Interviewer: A glutamine on one of the target's strands has greasy side chains from separate binder helices gathered around it. The target is a stress-response A/B barrel domain-containing protein from Fusarium, or possibly one domain of it.

Target sequence: MANRIHRITMFKMPSKDDQAVLLEQYNKLSANQQKDGKPYILSMVVGAADEDARSQGYHFVSKTEFASMEDMKYYDDECKAHNDLKTAVKTLGVQGVLTIYFKPQAIGGVDNA

Starting 72-residue minibinder: NKKEKEAKKLAKNGIDIAEQMIKQLGIEKMPKEFKELQKIKKLAKNGKYKEAIKKAKKLIKKLQKKLVDEFL

The predicted pose of the binder on its target:
Amino acid sequence: MANRIHRITMFKMPSKDDQAVLLEQYNKLSANQQKDGKPYILSMVVGAADEDARSQGYHFVSKTEFASMEDMKYYDDECKAHNDLKTAVKTLGVQGVLTIYFKPQAIGGVDNA
Amino acid sequence: NKKEKEAKKLAKNGIDIAEQMIKQLGIEKMPKEFKELQKIKKLAKNGKYKEAIKKAKKLIKKLQKKLVDEFL
């Protein structure tokens, strides 16, 4: 069951057209991500934030899961598909990026039965 | 007038965005960009709104690239 590394990245990006491009880029990331010829990102969930005063100006979120810190460092430093996403985002109106990662310390929810 | 009021608002918005991005990147890491922001603020205070907007947009594009490299 393992010590997956969970990663959340959130974007301040007010343009909805830019958010649609960002979503397309994450779809490309999902299709093209590979390490040694194999997909290695264990889970990816991506979406635009719904309107809420508590969002603090964040418009878009991605959540990824990796098998290890080594895989997440590969994602950071070497993954071509992720580098392609970074290149594309540099042309978009990004005004802030928050990235955090963690190992789960508690797992729950009725759907995990 | 209406056009000047809009230009002032756009200049302020661009300045606020750039400042927020510099703070996230770290002012101590971005000394040239911070100095440029102060010049842009001075332009806006002196009523040179179009020049301030143009320079703020250029600065923001540079900061966007750094923000992606650092945090994405």
């Amino acid at each position: 069951m393992a010590n997956r590394i969970h990663r959340i990245t959130m974007f301040k990006m007010p343009s909805k057209d830019d958010q649609a491009v960002l979503l397309e880029q994450y779809n490309k990331l999902s299709a093209n991500q590979q390490k040694d010829g194999k997909p290695y990102i264990l889970s990816m969930v991506v979406g635009a934030a719904d309107e809420d005063a508590r969002s603090q100006g964040y418009h878009f979120v991605s959540k990824t899961e990796f098998a290890s810190m080594e895989d997440m460092k590969y994602y950071d430093d070497e993954c071509k598909a992720h580098n392609d996403l970074k290149t594309a985002v540099k042309t978009l109106g990004v005004q802030g990026v928050l990235t955090i990662y963690f190992k789960p310390q508690a797992i729950g929810g009725v759907d995990n039965a | 007038n209406k056009k000047e009021k809009e230009a002032k608002k756009l200049a302020k918005n661009g300045i606020d965005i750039a400042e927020q991005m510099i703070k996230q990147l770290g002012i101590e890491k971005m000394p040239k960009e911070f100095k440029e922001l102060q010049k842009i603020k001075k332009l806006a205070k002196n009523g040179k709104y179009k020049e301030a907007i143009k320079k703020a947009k250029k600065l923001i594009k540079k900061l966007q690239k750094k923000l992606v490299d650092e945090f994405l």

Designer: That is target Q95. The binder's third helix also lies along a target helix bearing K86, V89 and K90, and its last residue, L72, sits by target F11. All structures and binding outcomes here are computed, with nothing measured.

Interviewer: Take the binder replacements I17T, K23I and K45E: good idea or bad idea?

Designer: Neither, really. Predicted binding holds steady, so the starting design remains the current lead. In the first helix, the smaller threonine meets target Q95 as isoleucine does. Position 23 and second-helix position 45 have no steady target contact either way.

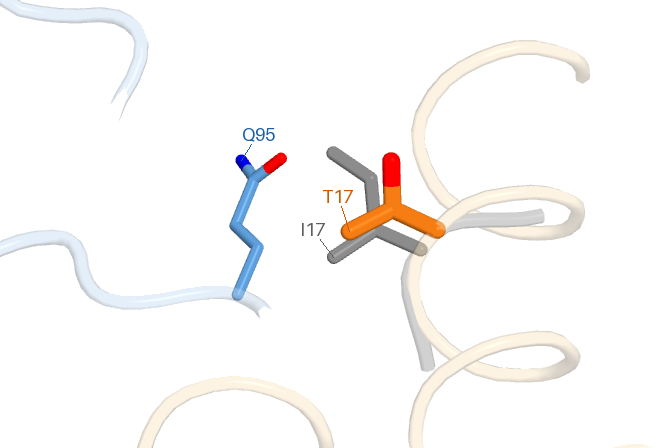
I17T beside target Q95, with the old side chain gray, the new one orange and target residues blue. These views use one predicted model apiece and draw its polar contacts as dashes; only those that persist from model to model count as bonds in the text.

Interviewer: Assume Q64E, L67F and D69Q go into the third helix. Is binding predicted to drop?

Designer: Yes, steeply. In the current lead, Q64 rests on target V94, L67 meets Q95, and D69 forms a salt bridge with K90. Glutamine lacks the charge for that bridge, but the variant has no reliable pose to inspect.

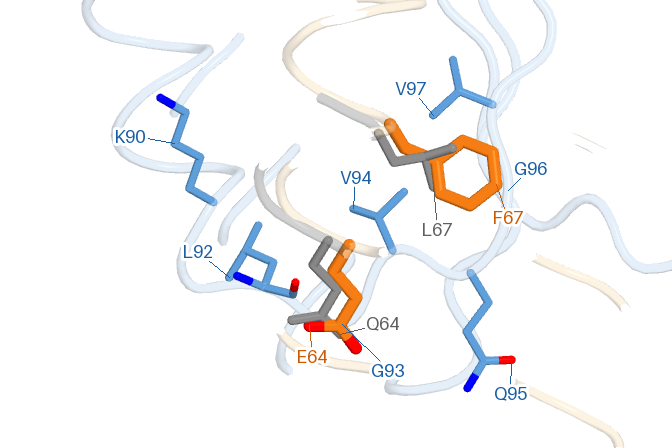
L67F and Q64E near target V94, Q95 and G96.

Interviewer: True or false: Q24L, Q64M and D69Y would outperform the current lead.

Designer: False, predicted binding is far weaker. First-helix Q24 hydrogen-bonds to the backbone of target V97, which a leucine side chain cannot do, and tyrosine removes D69's charge. With the placement uncertain, these are only suspects.

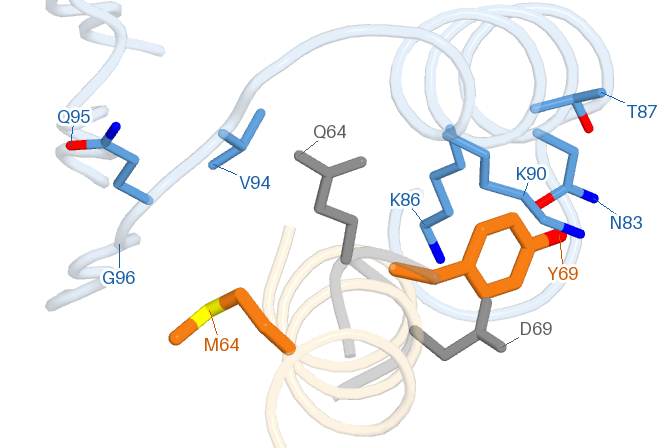
Q64M and D69Y near target K86, K90 and V94.

Interviewer: Are M21T, Q64V and K65Y a good idea?

Designer: No, predicted binding falls. V64 reaches target K90 as well as V94, and Y65 lies against K90 as the lysine did. But shortening first-helix M21 leaves it only grazing target Q95, and binder L67 loses Q95 too. Thinner cover there may be the cost.

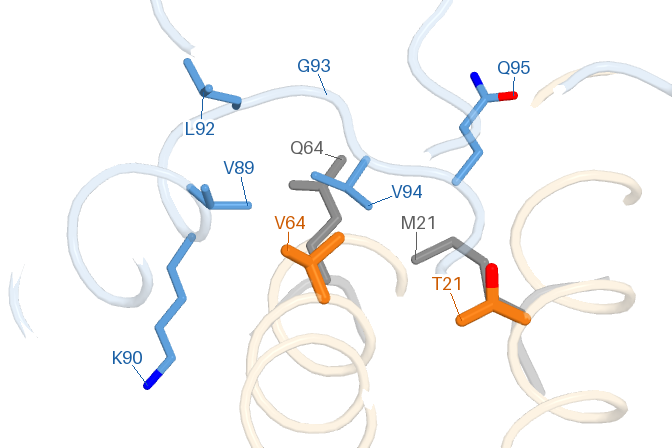
Q64V and M21T with target K90, V94 and Q95.

Interviewer: Suppose we make Q20D, Q64Y and V68W. Does predicted binding fall?

Designer: Yes, a long way. First-helix Q20 only brushes target K12, whereas V68 nestles among target K86, V89 and K90. Tryptophan may be too bulky there, though no dependable pose emerges to show it.

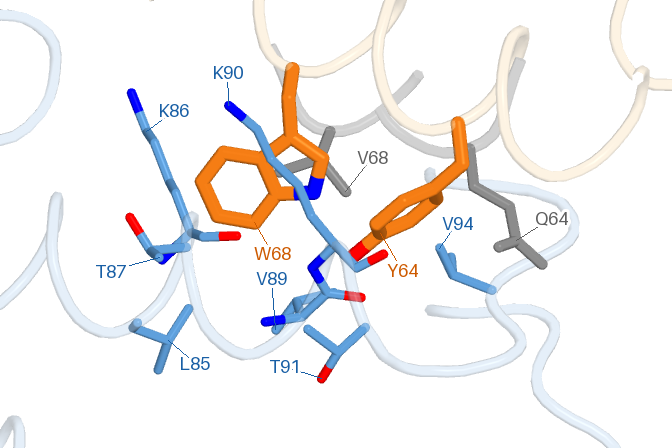
V68W and Q64Y laid onto the earlier design's pose, near target K86, V89, K90 and V94.

Interviewer: True or false: M21L, Q24F and D69S would beat the current lead.

Designer: False, the variant is predicted to trail badly. L21 keeps target Q95, F24 trades a hydrogen bond for packing against target G96 and V97, and binder L67 gains V94. However, binder I17 leaves Q95 and S69 loses the salt bridge. The added packing apparently cannot compensate.

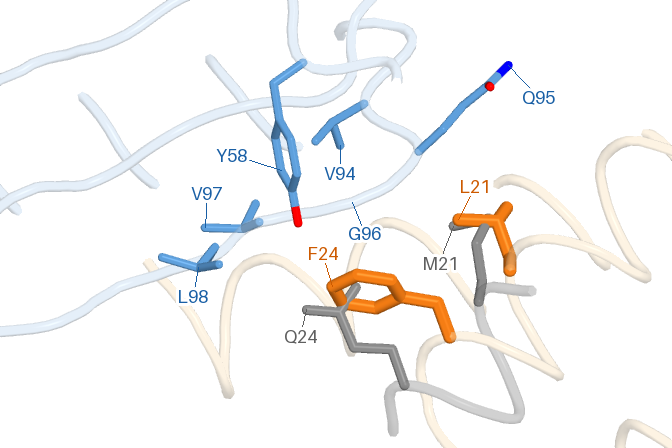
Q24F and M21L with target Q95, G96 and V97.

Interviewer: K65E, F71N and L72I: good or bad for binding?

Designer: Bad, predicted affinity drops. E65 still touches target K90. At the third helix's end, N71 keeps phenylalanine's contact with target V97 and backbone hydrogen bond to T99, with less greasy surface. I72 retains the backbone bonds to target R7 and H82 and touches F11 and V89, but swaps L85 and K86 for V97. Its different branching may fit less well.

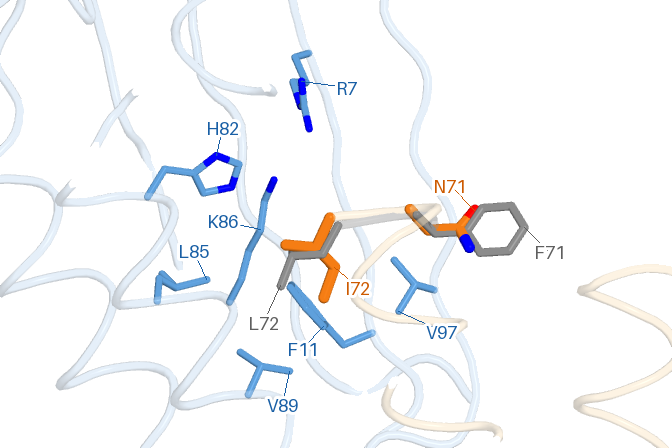
L72I and F71N with target F11, L85, V89 and V97.

Interviewer: Assume Q20N, D69G and L72I instead. Is a drop predicted?

Designer: Yes, a large one. N20 has no steady contact, G69 gives up the salt bridge, and I72 loses target L85, K86 and V89 while gaining V97. Binder L67 also slips off Q95. Glycine's flexibility could additionally loosen the helix.

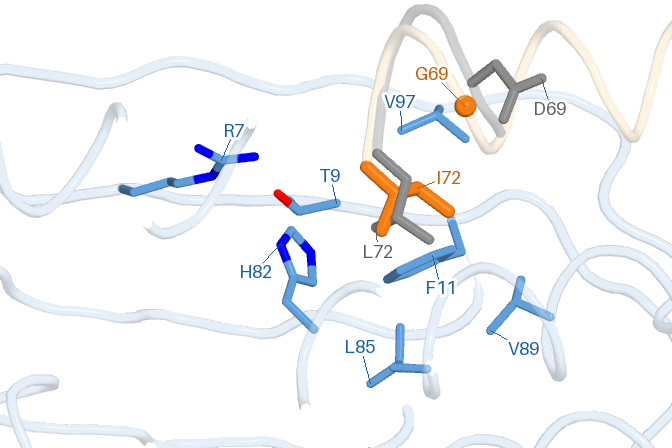
L72I and D69G with target F11, H82 and V97.

Interviewer: True or false: Q20K, V68M and L72R would bind better.

Designer: False, far worse by prediction. R72 leaves the hydrophobic pocket for target D76 and a salt bridge with D77. M68 shifts from target K86 to V94, and K20 has no steady partner. Binder Q24 and F71 gain contacts, but Q64, K65 and D69 lose theirs, so the new charge pair seems a poor exchange.

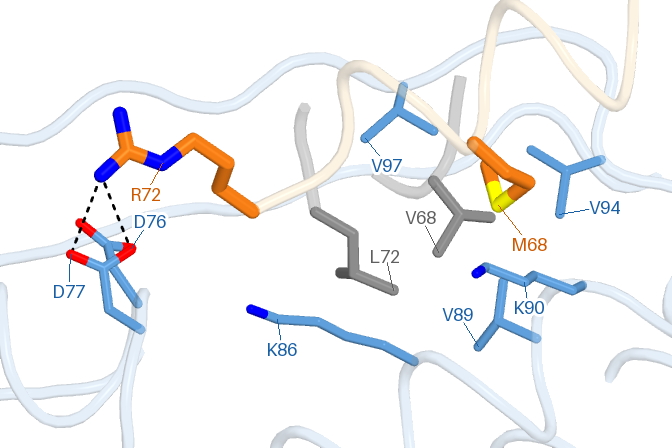
L72R and V68M with target D76, D77, K90 and V94.

Interviewer: Would I17T, M21Y and K65R be a good idea?

Designer: No, predicted binding drops sharply. Y21 stays on target Q95 and adds a hydrogen bond to the backbone of V94, while R65 keeps K90. Yet binder T17 and L67 lose Q95, and Q64 loses V94. Perhaps the ring displaces its neighbors.

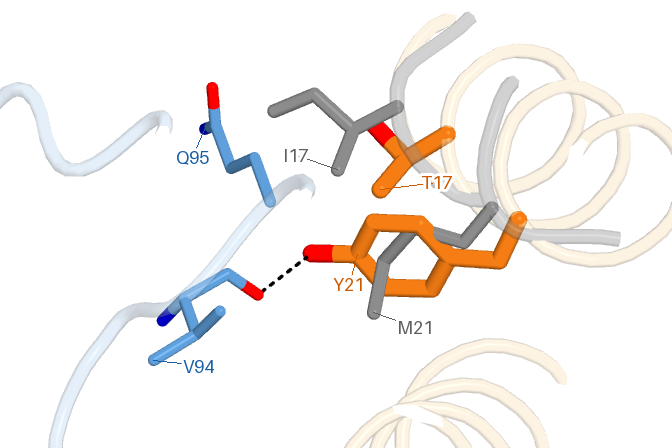
M21Y and I17T with target V94 and Q95.

Interviewer: Say we introduce I17Y, F71L and L72K. Is binding predicted to weaken?

Designer: Yes, greatly, and the pose is unresolved. The variant enlarges a side chain by target Q95, removes the ring against V97, and puts a charge where leucine meets F11. Any of these could contribute.

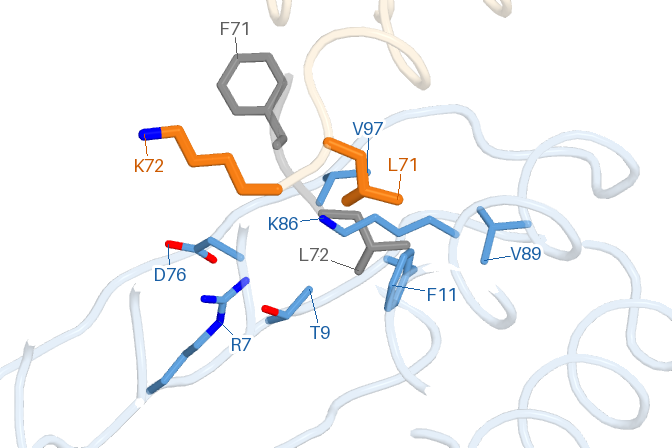
L72K and F71L near target F11, V89 and V97.

Interviewer: True or false: Q20W, M21V and Q64L would come out ahead.

Designer: False, they are predicted to fall far behind. Neither W20 nor V21 holds the target, and L64 moves from target V94 to Q95. Binder I17 and L67 lose Q95, and Q24 loses its hydrogen bond, although D69 gains a backbone bond to target K86. The first helix appears to disengage.

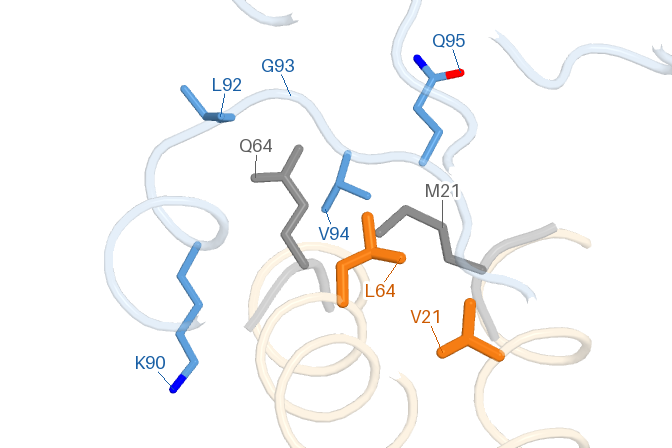
Q64L and M21V with target V94 and Q95.

Interviewer: Good idea or bad: I17E, L67F and D69A?

Designer: Bad, with a large predicted loss. Two side chains around target Q95 change, one in charge and one in bulk, and alanine cannot pair with K90. Without a trustworthy pose, the cause stays open.

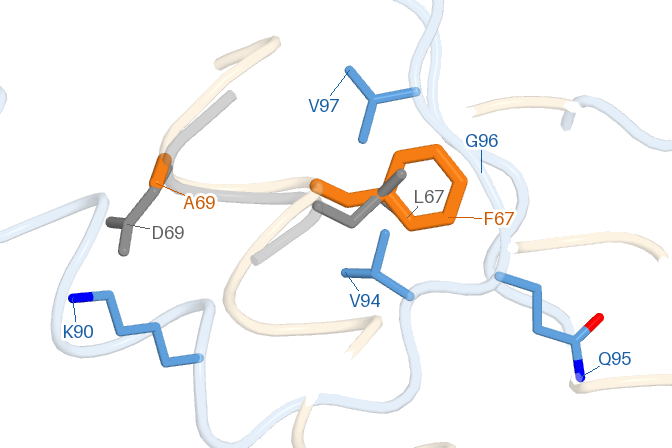
L67F and D69A near target K90 and Q95.

Interviewer: Assume Q24N, Q64E and V68T. Does predicted affinity decline?

Designer: Yes, heavily. Threonine has valine's shape but brings a hydroxyl toward target V89, glutamate puts charge by V94, and asparagine shortens the reach toward V97. Again the placement is too uncertain for contacts to explain it.

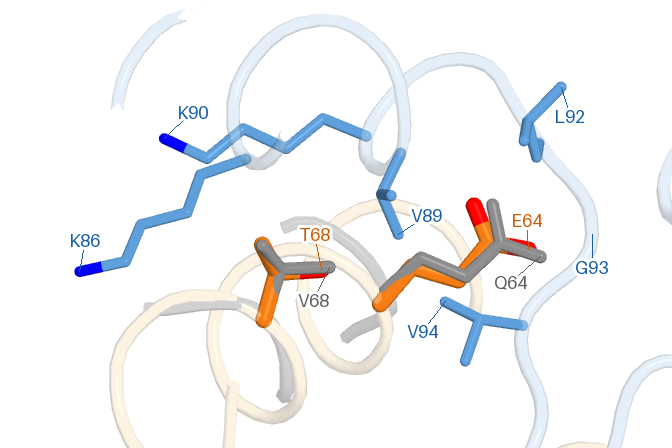
V68T and Q64E near target V89, K90 and V94.

Interviewer: True or false: L67S, F71Q and L72N would outdo the current lead.

Designer: False, predicted binding is much poorer, with no settled pose. Hydrophobic side chains facing target Q95, V97 and F11 all become polar, which plausibly removes much of the incentive to bury that surface.

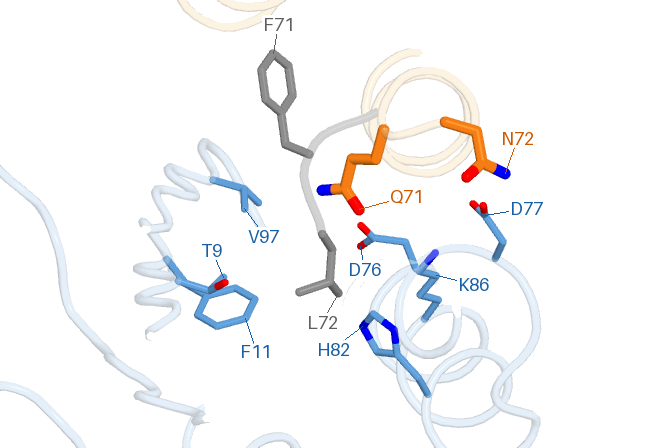
L72N and F71Q laid onto the earlier design's pose, near target F11, H82 and V97.

Interviewer: How about Q24N, Q64Y and L67V: good or bad?

Designer: Bad, predicted affinity plunges. N24 loses the hydrogen bond and just skims target Q95. Y64 spreads across target L92, G93 and V94, while V67 moves from Q95 to G96 and V97. The ring may be pushing the helix out of position.

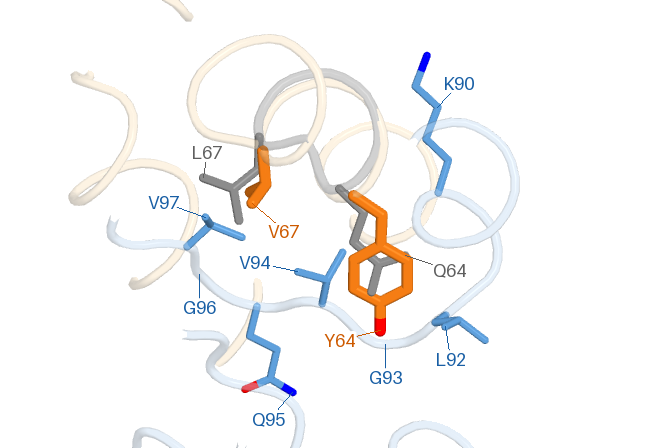
Q64Y and L67V with target L92 through V97.

Interviewer: Suppose I17T, K23I and Q64G. Is binding predicted to drop?

Designer: No, it is predicted to rise, and this becomes the current lead. T17 keeps target Q95 and I23 stays off the interface. G64 scarcely touches target V94, which binder V68 now reaches. I17T and K23I merely tied when combined with K45E, so making room at 64 is the likely explanation, though it is not isolated.

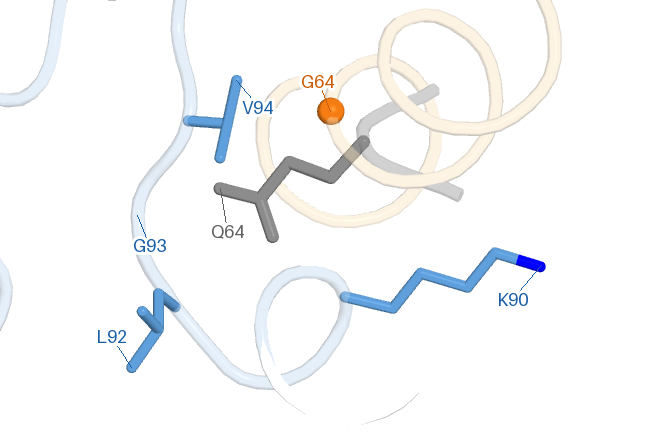
Q64G with target K90, G93 and V94.

Interviewer: True or false: adding I15V, Q24D and I60Q would outperform that design.

Designer: True, predicted binding improves, and this variant takes over as the current lead. The contacts don't explain why. First-helix position 15 stays off the target, and third-helix Q60 grazes target V94 and Q95 as isoleucine did. D24 gives up the hydrogen bond to V97, which therefore looks dispensable, and binder V68 loses V94.

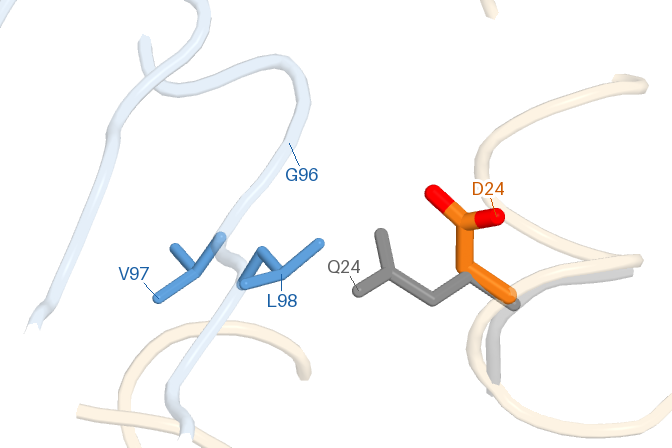
Q24D near target G96, V97 and L98.

Interviewer: Q60I, K65E and L72Q: good idea or bad?

Designer: Bad, predicted binding falls steeply. Positions 60 and 65 keep their contacts, and binder V68 regains target V94. Q72 keeps the backbone bonds, still touches target F11 and L85, and adds hydrogen bonds to Y26 and H82, but loses K86 and V89. Polar bonds seem a poor substitute for leucine's hydrophobic fit.

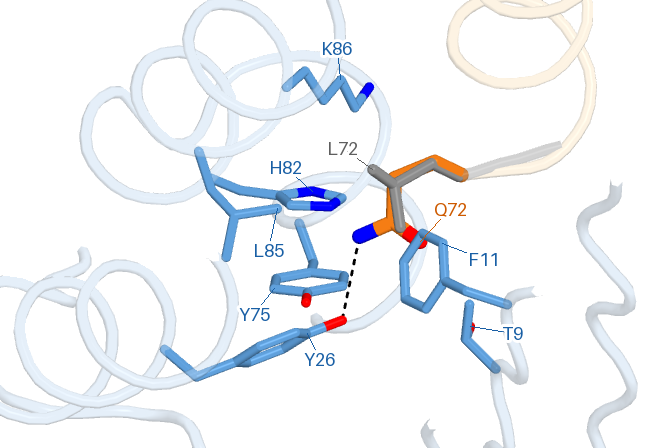
L72Q with target F11, Y26, H82 and L85.

Interviewer: Which design is best overall?

Designer: The one carrying I15V, I17T, K23I, Q24D, I60Q and Q64G. Its modelled interface is confident, and it is predicted to bind far better than the start.

Final sequence: NKKEKEAKKLAKNGVDTAEQMIIDLGIEKMPKEFKELQKIKKLAKNGKYKEAIKKAKKLQKKLGKKLVDEFL

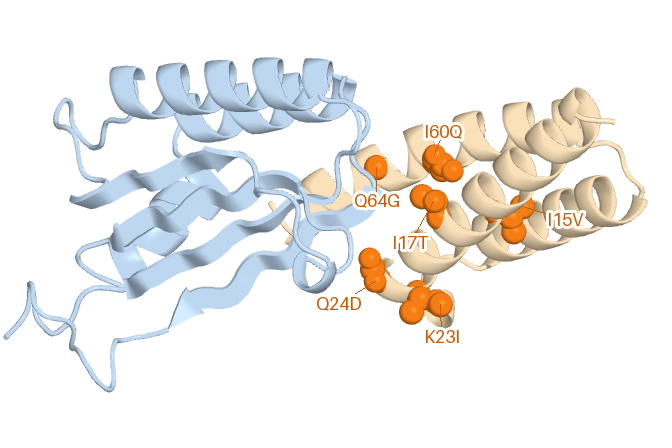
The final complex, with the target pale blue, the binder pale orange and side chains that differ from the start as orange spheres.

Interviewer: So what does this target want from a binder?

Designer: The predictions favor leucine at binder position 72, against target F11, L85, K86 and V89, with its backbone bonded to R7 and H82. They favor aromatic F71 on target V97 with a backbone bond to T99, compact V68 against K86 and K90, and acidic D69 pairing with K90, which binder K65 also touches. Target Q95 suits flexible, hydrophobic M21 and L67, with threonine or isoleucine at 17. Position 64 does best as glycine.

They disfavor polar or charged side chains at 72, losing the acid at 69, and bulk at 64, 67 or 68, even when extra contacts appear. Since the replacements come in groups, each single-position preference remains an inference.